Reshaping a nanobody against a T9SS sorting domain

The surface our nanobody covered was a set of beta strands and their adjoining loops, where valine, leucine and glycine lay among charged side chains. It belonged to a T9SS type A sorting domain-containing protein from Lewinellaceae. All the structures and binding changes here were computed, with nothing measured at the bench.

The target sequence was: MNVFPNPSDGRLNLVFPEGFEGGYLVRDLQGREIHKSGIISGSGPFEADLQELRSGVYFIQAVDEVTGKAYSAKFLIK

The starting nanobody was: QVQLQESGGGLVQAGGSLRLSCAASGSTLSTYIIGWYRQAPGKEREQVAGINRGGGTYYADSVKGRFTISRDNDTVYLQMNSLKPEDTAVYYCAAYLIRRGRRGGFDDYWGQGTQVTVSS

In silico complex, binder last:
Amino acid sequence: MNVFPNPSDGRLNLVFPEGFEGGYLVRDLQGREIHKSGIISGSGPFEADLQELRSGVYFIQAVDEVTGKAYSAKFLIK
Amino acid sequence: QVQLQESGGGLVQAGGSLRLSCAASGSTLSTYIIGWYRQAPGKEREQVAGINRGGGTYYADSVKGRFTISRDNDTVYLQMNSLKPEDTAVYYCAAYLIRRGRRGGFDDYWGQGTQVTVSS
């Protein structure tokens, strides 16, 4: 899973491995859930609009329901 | 709400085996994607295994061939064979539910962890 741009102004692109079917969740440094997806399919790129978030470090976790593999990334919103 | 509890951790000599269990209170696990994770002191948490709702599995390269994830309706297991000191960690189970549709979402639930210690 690739997340760009990083740093971001709050607009993100997510690219997953080919054949991905699953969802993702964004958390802040305190572990609070601040955004979650529905089902997404394919490698992308998928856009996420997080412009309402304050500047800071955030974490994204994704799970592929076809394989059971999870992905994680850290990104910065300026 | 789903509450997860891991069990089956303990102290074992290198080359030995342990079987971890993950059970839910208030629900069954049959509709969830399940992952096993571990975190050693000073290291980031890593996924070692996963199982989808249909029984498809994932393993990290570091444990492939030694660990086996399996499930029944209520419980998910991690069979750990040929254990090495490098496998020493707190092991966590996680349950994921990804719902379809406009009101769909991604929910995750985590257990509190069970210690596995492998002595040389």
């Amino acid at each position: 899973m690739n997340v760009f741009p990083n740093p971001s102004d709050g607009r993100l692109n997510l690219v997953f491995p080919e054949g991905f079917e699953g969802g993702y969740l964004v958390r802040d440094l305190q572990g609070r859930e601040i955004h979650k997806s529905g089902i997404i399919s394919g490698s992308g790129p998928f856009e996420a609009d997080l412009q309402e978030l304050r500047s800071g470090v955030y974490f994204i976790q994704a799970v592929d329901e076809v394989t059971g593999k999870a992905y994680s990334a850290k990104f910065l919103i300026k | 709400q789903v509450q997860l509890q891991e069990s089956g951790g303990g102290l074992v000599q290198a080359g030995g085996s342990l079987r971890l269990s993950c059970a839910a209170s208030g629900s069954t696990l049959s509709t969830y994607i399940i992952g096993w994770y571990r975190q050693a002191p000073g290291k980031e948490r890593e996924q070692v295994a996963g199982i989808n709702r249909g029984g498809g599995t994932y393993y990290a390269d570091s444990v492939k061939g030694r660990f086996t994830i399996s499930r029944d309706n209520d419980t998910v297991y991690l069979q750990m064979n040929s254990l090495k000191p490098e496998d020493t960690a707190v092991y966590y189970c996680a349950a994921y539910l990804i719902r379809r549709g406009r009101r769909g979402g991604f929910d995750d639930y985590w257990g509190q962890g069970t210690q596995v210690t492998v002595s040389s």

We began in the binder's CDR1. I33A, compared with the starting baseline, produced far looser predicted binding. The isoleucine had rested against target Val63 and Glu65, and with alanine the nanobody could not be placed reliably. A lone methyl group was probably too small to cover that patch.

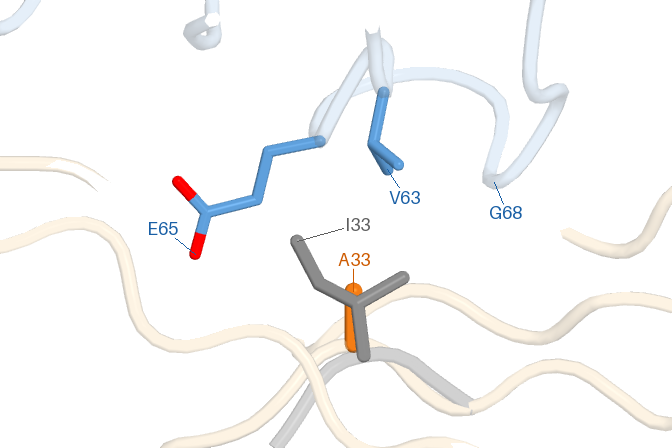
I33A is shown beside target Val63, Glu65 and Gly68, with the old side chain gray, the new one orange and target residues blue. The close-ups each come from a single predicted structure, whose polar contacts are dashed; the description keeps to bonds found in a majority of the models.

I'd call G104L, in CDR3, a predicted loser for binding the target. The glycine had made no lasting contact, whereas leucine reached target Gly38. Perhaps that touch was worth less than the backbone freedom glycine gave the loop.

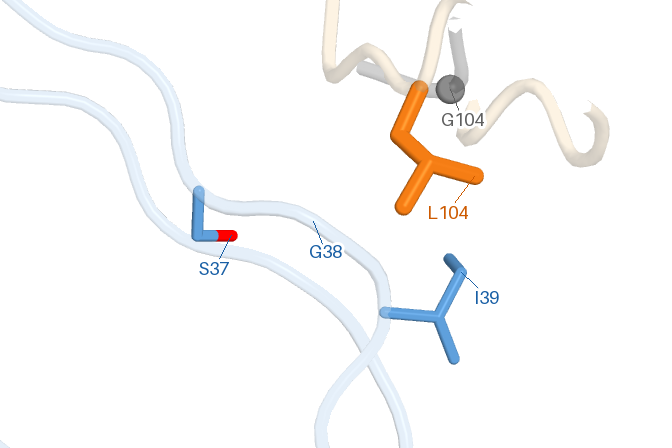
G104L is shown with target Ser37, Gly38 and Ile39.

Judged against the baseline, the mutant combining N52W, Y58Q and R100W conferred greatly diminished predicted binding. In CDR2, Asn52 had hydrogen-bonded to the backbone of target Val66, and Tyr58 had leaned on target Lys69. In CDR3, Arg100 had formed salt bridges with target Glu21 and Glu65 while touching Ile39. No dependable complex emerged, and I couldn't blame any one substitution.

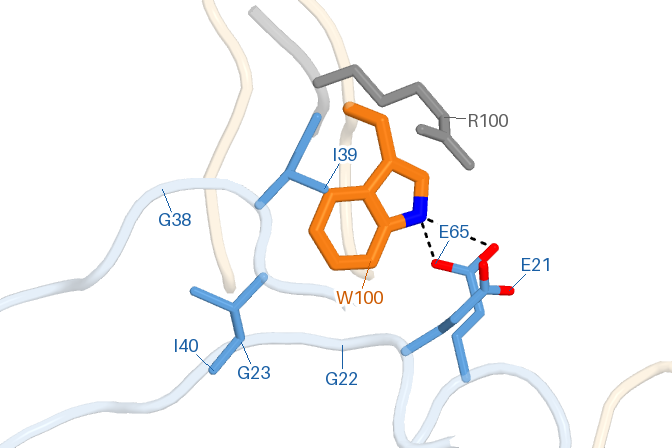
R100W is shown near target Glu21, Ile39 and Glu65.

G50H in CDR2 produced much looser modelled binding than the baseline. The glycine had just grazed target Gly68, and the mutant's placement was uncertain. I suspected there was no room for a ring.

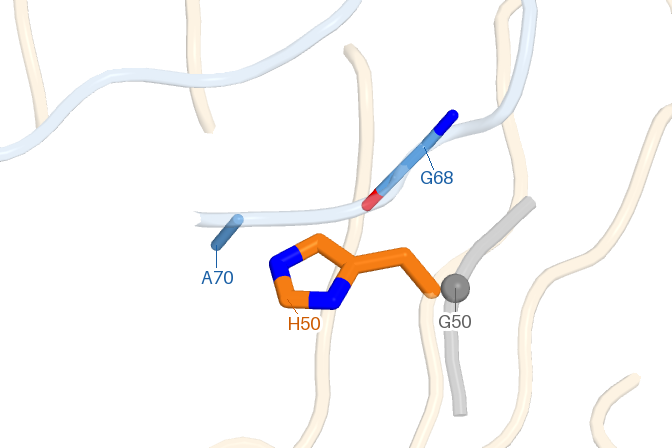
G50H is shown with target Gly68 and Ala70.

I'd call G50D, at the same position, a heavy loser for predicted binding. Again, no convincing arrangement replaced the light touch on target Gly68. Two quite different side chains had fared alike, suggesting a shortage of space.

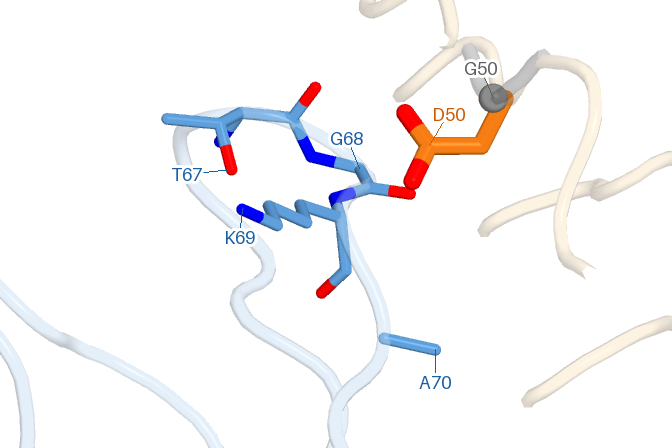
G50D is overlaid on the earlier design's pose, beside target Thr67, Gly68, Lys69 and Ala70.

Against the baseline, Y96L in CDR3 conferred diminished predicted binding. The tyrosine had lain against target Val63 and hydrogen-bonded to Gln61, while leucine left the docking unresolved. A branched aliphatic group apparently could not stand in for the broad ring.

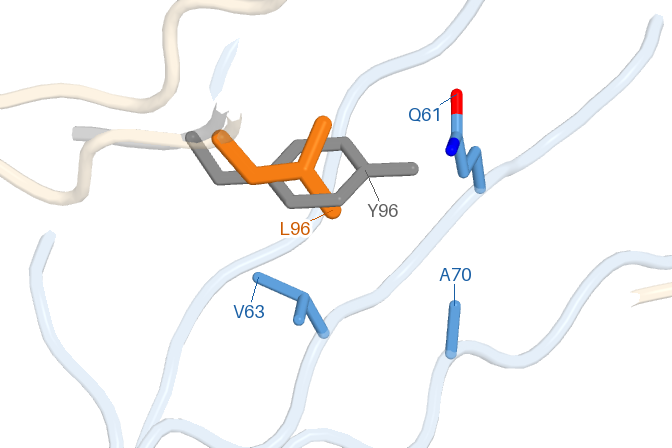
Y96L is shown with target Gln61, Val63 and Ala70.

G105K, further along CDR3, produced looser computed binding than the baseline. Glycine had skimmed target Lys36, Ser37 and Gly38, but lysine brushed only Ser37. An unfavorable approach to target Glu33 also shifted from binder Asp107 to Asp108. The long side chain may have kept the two loops from lying together.

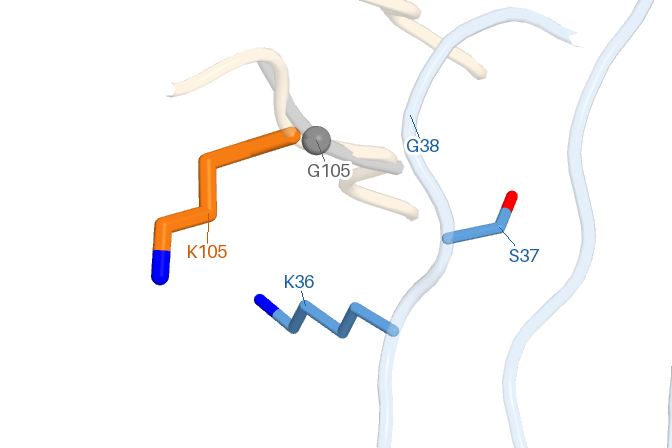
G105K is shown with target Lys36, Ser37 and Gly38.

I'd call the combination of G56N, Y58K and G104S a predicted loser by a wide margin. In the binder, Gly56 had grazed target Thr67, Tyr58 had covered target Lys69, and Gly104 had lacked a regular partner. The mutant had no trustworthy placement. Setting lysine beside lysine could have caused repulsion, though that substitution was never tested alone.

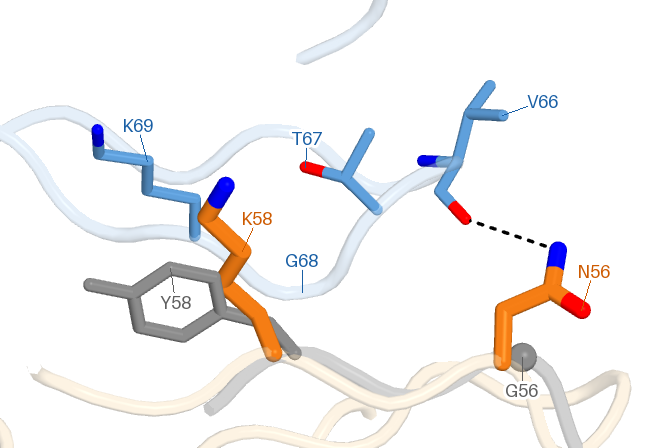
Y58K and G56N are shown with target Val66, Thr67, Gly68 and Lys69.

Judged against the baseline, R100M conferred weaker predicted binding. Methionine preserved the contact with target Ile39 but, being uncharged, gave up the salt bridges to Glu21 and Glu65. With nothing gained in exchange, that loss plausibly explained the result.

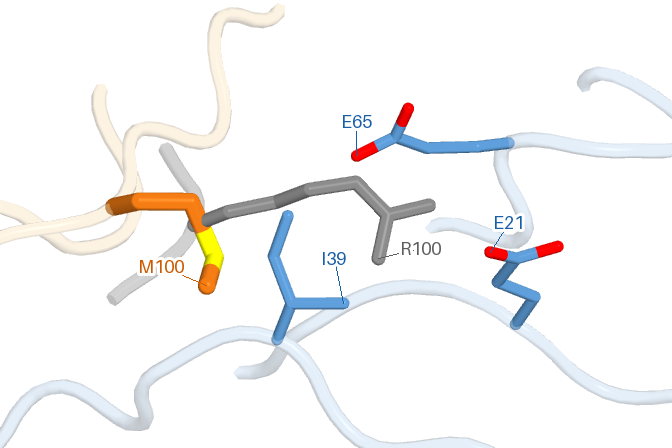
R100M is shown with target Glu21, Ile39 and Glu65.

N52S in CDR2, compared with the baseline, produced tighter predicted binding. Serine kept the hydrogen bond to the backbone of target Val66 and also nestled against that residue, while binder Tyr58 gained a backbone-to-backbone hydrogen bond with target Thr67. The shorter side chain seemingly let the loops fit more closely. This mutant became the baseline.

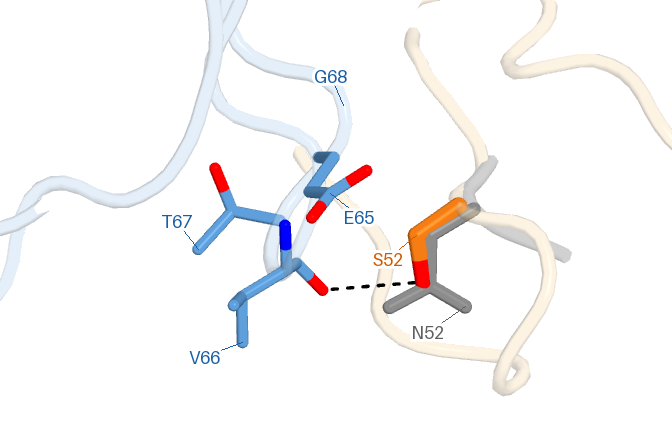
N52S is shown with target Glu65, Val66, Thr67 and Gly68.

I'd call I98V, in CDR3, a predicted winner for binding. Isoleucine had touched target Gly22, Gly23 and Ile39, whereas valine met Gly22 and Glu65. Binder Ile33 now reached target Gly68, binder Tyr96 traded its bond to target Gln61 for contact with Ala70, and binder Arg99 paired with target Glu33. Binder Asp107 lost its salt bridge to target Lys36, but binder Asp108 escaped the like charge of Glu33. Trimming one carbon may have let the loop resettle, and I98V was carried forward.

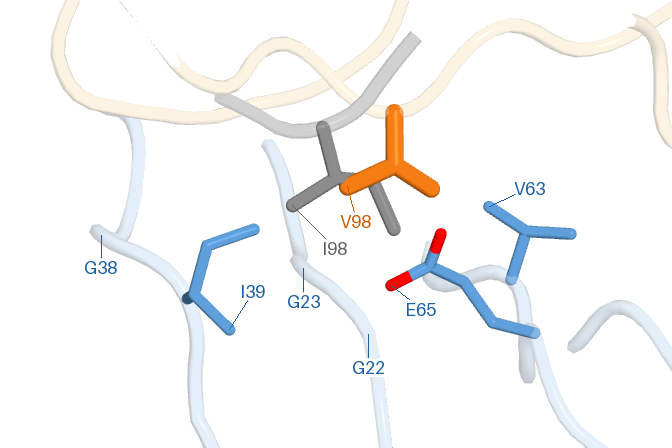
I98V is shown near target Gly22, Gly23, Ile39 and Glu65.

Judged against this new baseline, S52N, Y96F and D108E together conferred sharply diminished modelled binding. Binder Asn52 still held target Val66, and binder Glu108 kept the salt bridge to target Arg27. Phenylalanine retained target Val63 but lost Ala70. Although the mutant undid an earlier gain, these modest contact changes hardly explained so large a drop.

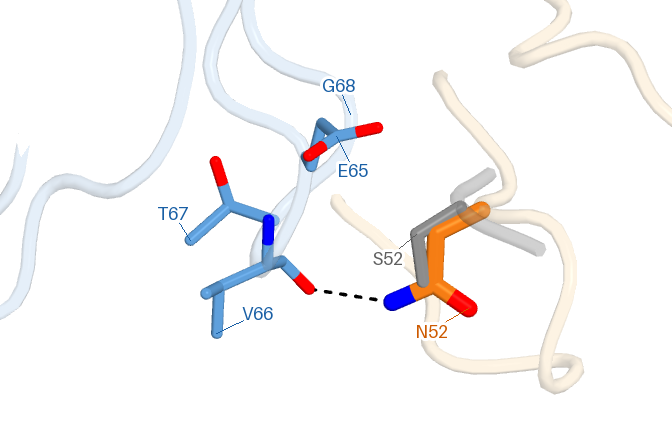
S52N is shown with target Glu65, Val66, Thr67 and Gly68.

S52N and D108E, now joined by R103Y, produced looser predicted binding than the baseline. Asparagine added a hydrogen bond to the backbone of target Glu65, and binder Tyr103 made a backbone hydrogen bond with target Lys36, which arginine had merely brushed. Binder Glu108 bonded to target Gln61 instead of Arg27. The missing salt bridge might have mattered, but so might the reversion.

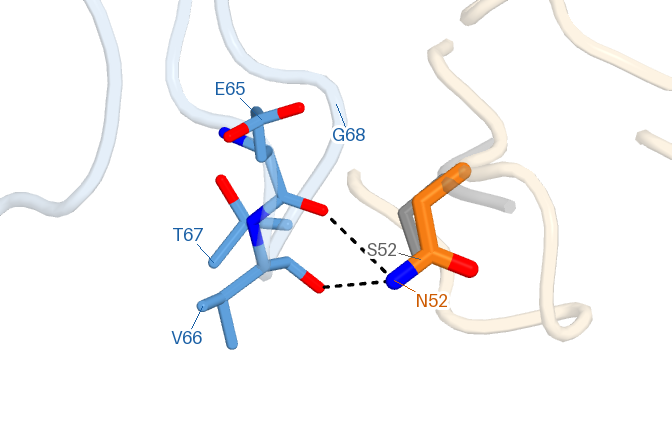
S52N is shown in this mutant beside target Glu65 through Gly68.

I'd call R103N alone a loser for expected binding. A faint touch on target Lys36 vanished, as did the contacts of binder Tyr96, Val98 and Arg99 with target Ala70, Gly22 and Glu33, respectively. Binder Tyr96 regained target Gln61, and binder Asp107 returned to target Lys36, close to the like-charged Glu33. The effect looked indirect, perhaps acting through the shape of CDR3.

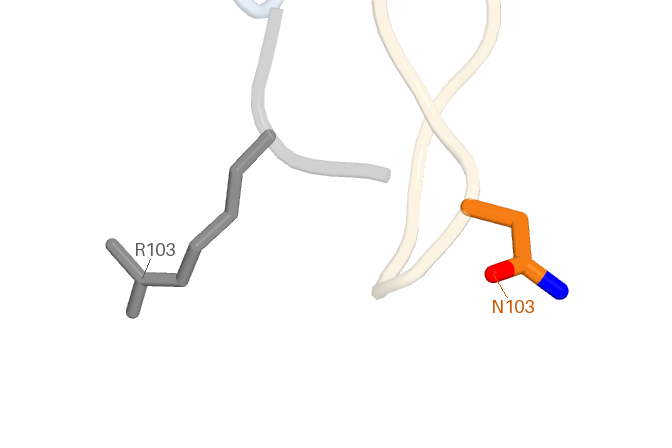
R103N is shown with the old binder overlaid on the new pose and no target residue near enough to draw.

Against the baseline, I51L, G56R and T57K in CDR2 conferred reduced predicted binding. Binder Arg56 pressed on target Thr67, while positions 51 and 57 stayed marginal. Some CDR3 contacts returned, but binder Tyr58 lost its backbone bond to Thr67, and binder Ile33 and Tyr96 let go of target Gly68 and Ala70. Together the substitutions may have disturbed the fit around this target loop.

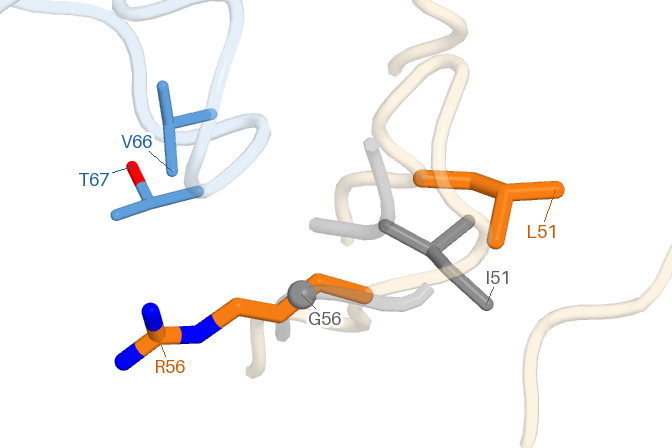
G56R and I51L are shown with target Val66 and Thr67.

T31R, R99K and R100Q, compared with the baseline, produced tighter computed binding. Position 31 in CDR1 had no stable partner before or after. Binder Lys99 and Gln100 only skimmed target Ile39, giving up salt bridges to target Glu33 and Glu65, though position 99 also escaped the like charge of target Lys36. Meanwhile, binder Arg102 and Gly104 formed backbone-to-backbone hydrogen bonds with target Gly38 and Ser37, and binder Ser52 reached target Thr67. That backbone pairing, which R100M had not gained, may have outweighed the lost bridges. All three substitutions were kept, with none individually credited.

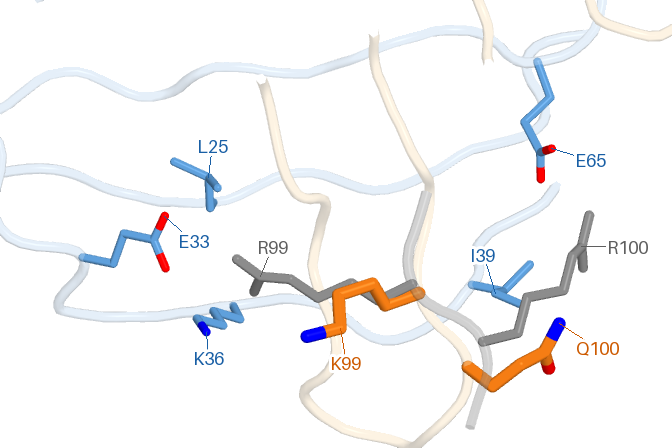
R99K and R100Q are shown near target Glu33, Lys36, Ile39 and Glu65.

I'd call Y96N a severe loser for predicted binding. Asparagine still touched target Val63 but no longer Ala70. Binder framework residues Tyr37 and Gln47 met Ala70 instead, while the new CDR3 backbone bonds and the contact between binder Ser52 and target Thr67 disappeared. As with leucine, I inferred that the interface needed tyrosine's size and shape.

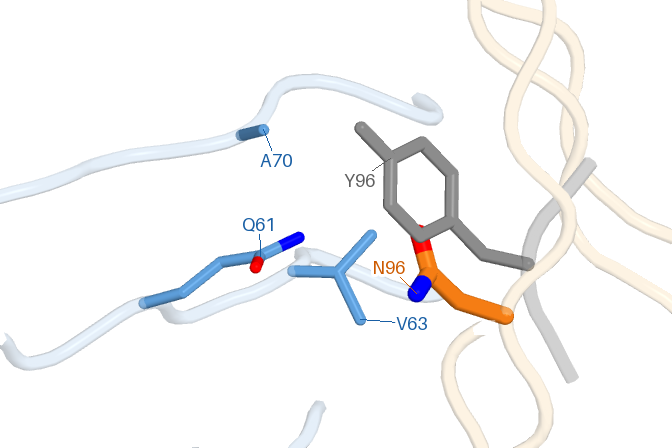
Y96N is shown with target Gln61, Val63 and Ala70.

The best design therefore carried T31R, N52S, I98V, R99K and R100Q. Its predicted binding was far better than the starting nanobody's, and its interface was modelled with confidence.

Its sequence was: QVQLQESGGGLVQAGGSLRLSCAASGSTLSRYIIGWYRQAPGKEREQVAGISRGGGTYYADSVKGRFTISRDNDTVYLQMNSLKPEDTAVYYCAAYLVKQGRRGGFDDYWGQGTQVTVSS

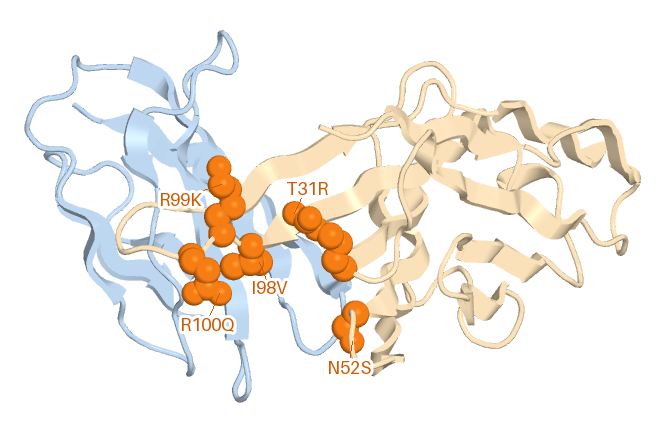
The whole final complex is shown with the target pale blue, the binder pale orange and side chains that differ from the start as orange spheres.

So what did this target want? The predictions favored hydrophobic cover over target Val63, supplied by binder Ile33, Tyr96 and Phe106, with a compact valine at 98. Along target Val66 to Ala70, they favored hydrogen bonds to the backbone from a small polar Ser52, from Gln47 and from the main chain of Tyr58 in the binder. Binder Arg53 and Asp108 supplied salt bridges to target Glu65 and Arg27, although these two, like Gln47, Tyr58 and Phe106, were never tested individually.

The predictions also favored glycine at binder positions 104 and 105, where CDR3 paired with the backbone of target Ser37, and arginine at 103. They argued against adding bulk at binder position 50, shrinking Ile33 or Tyr96, and giving up a salt bridge with nothing gained in return.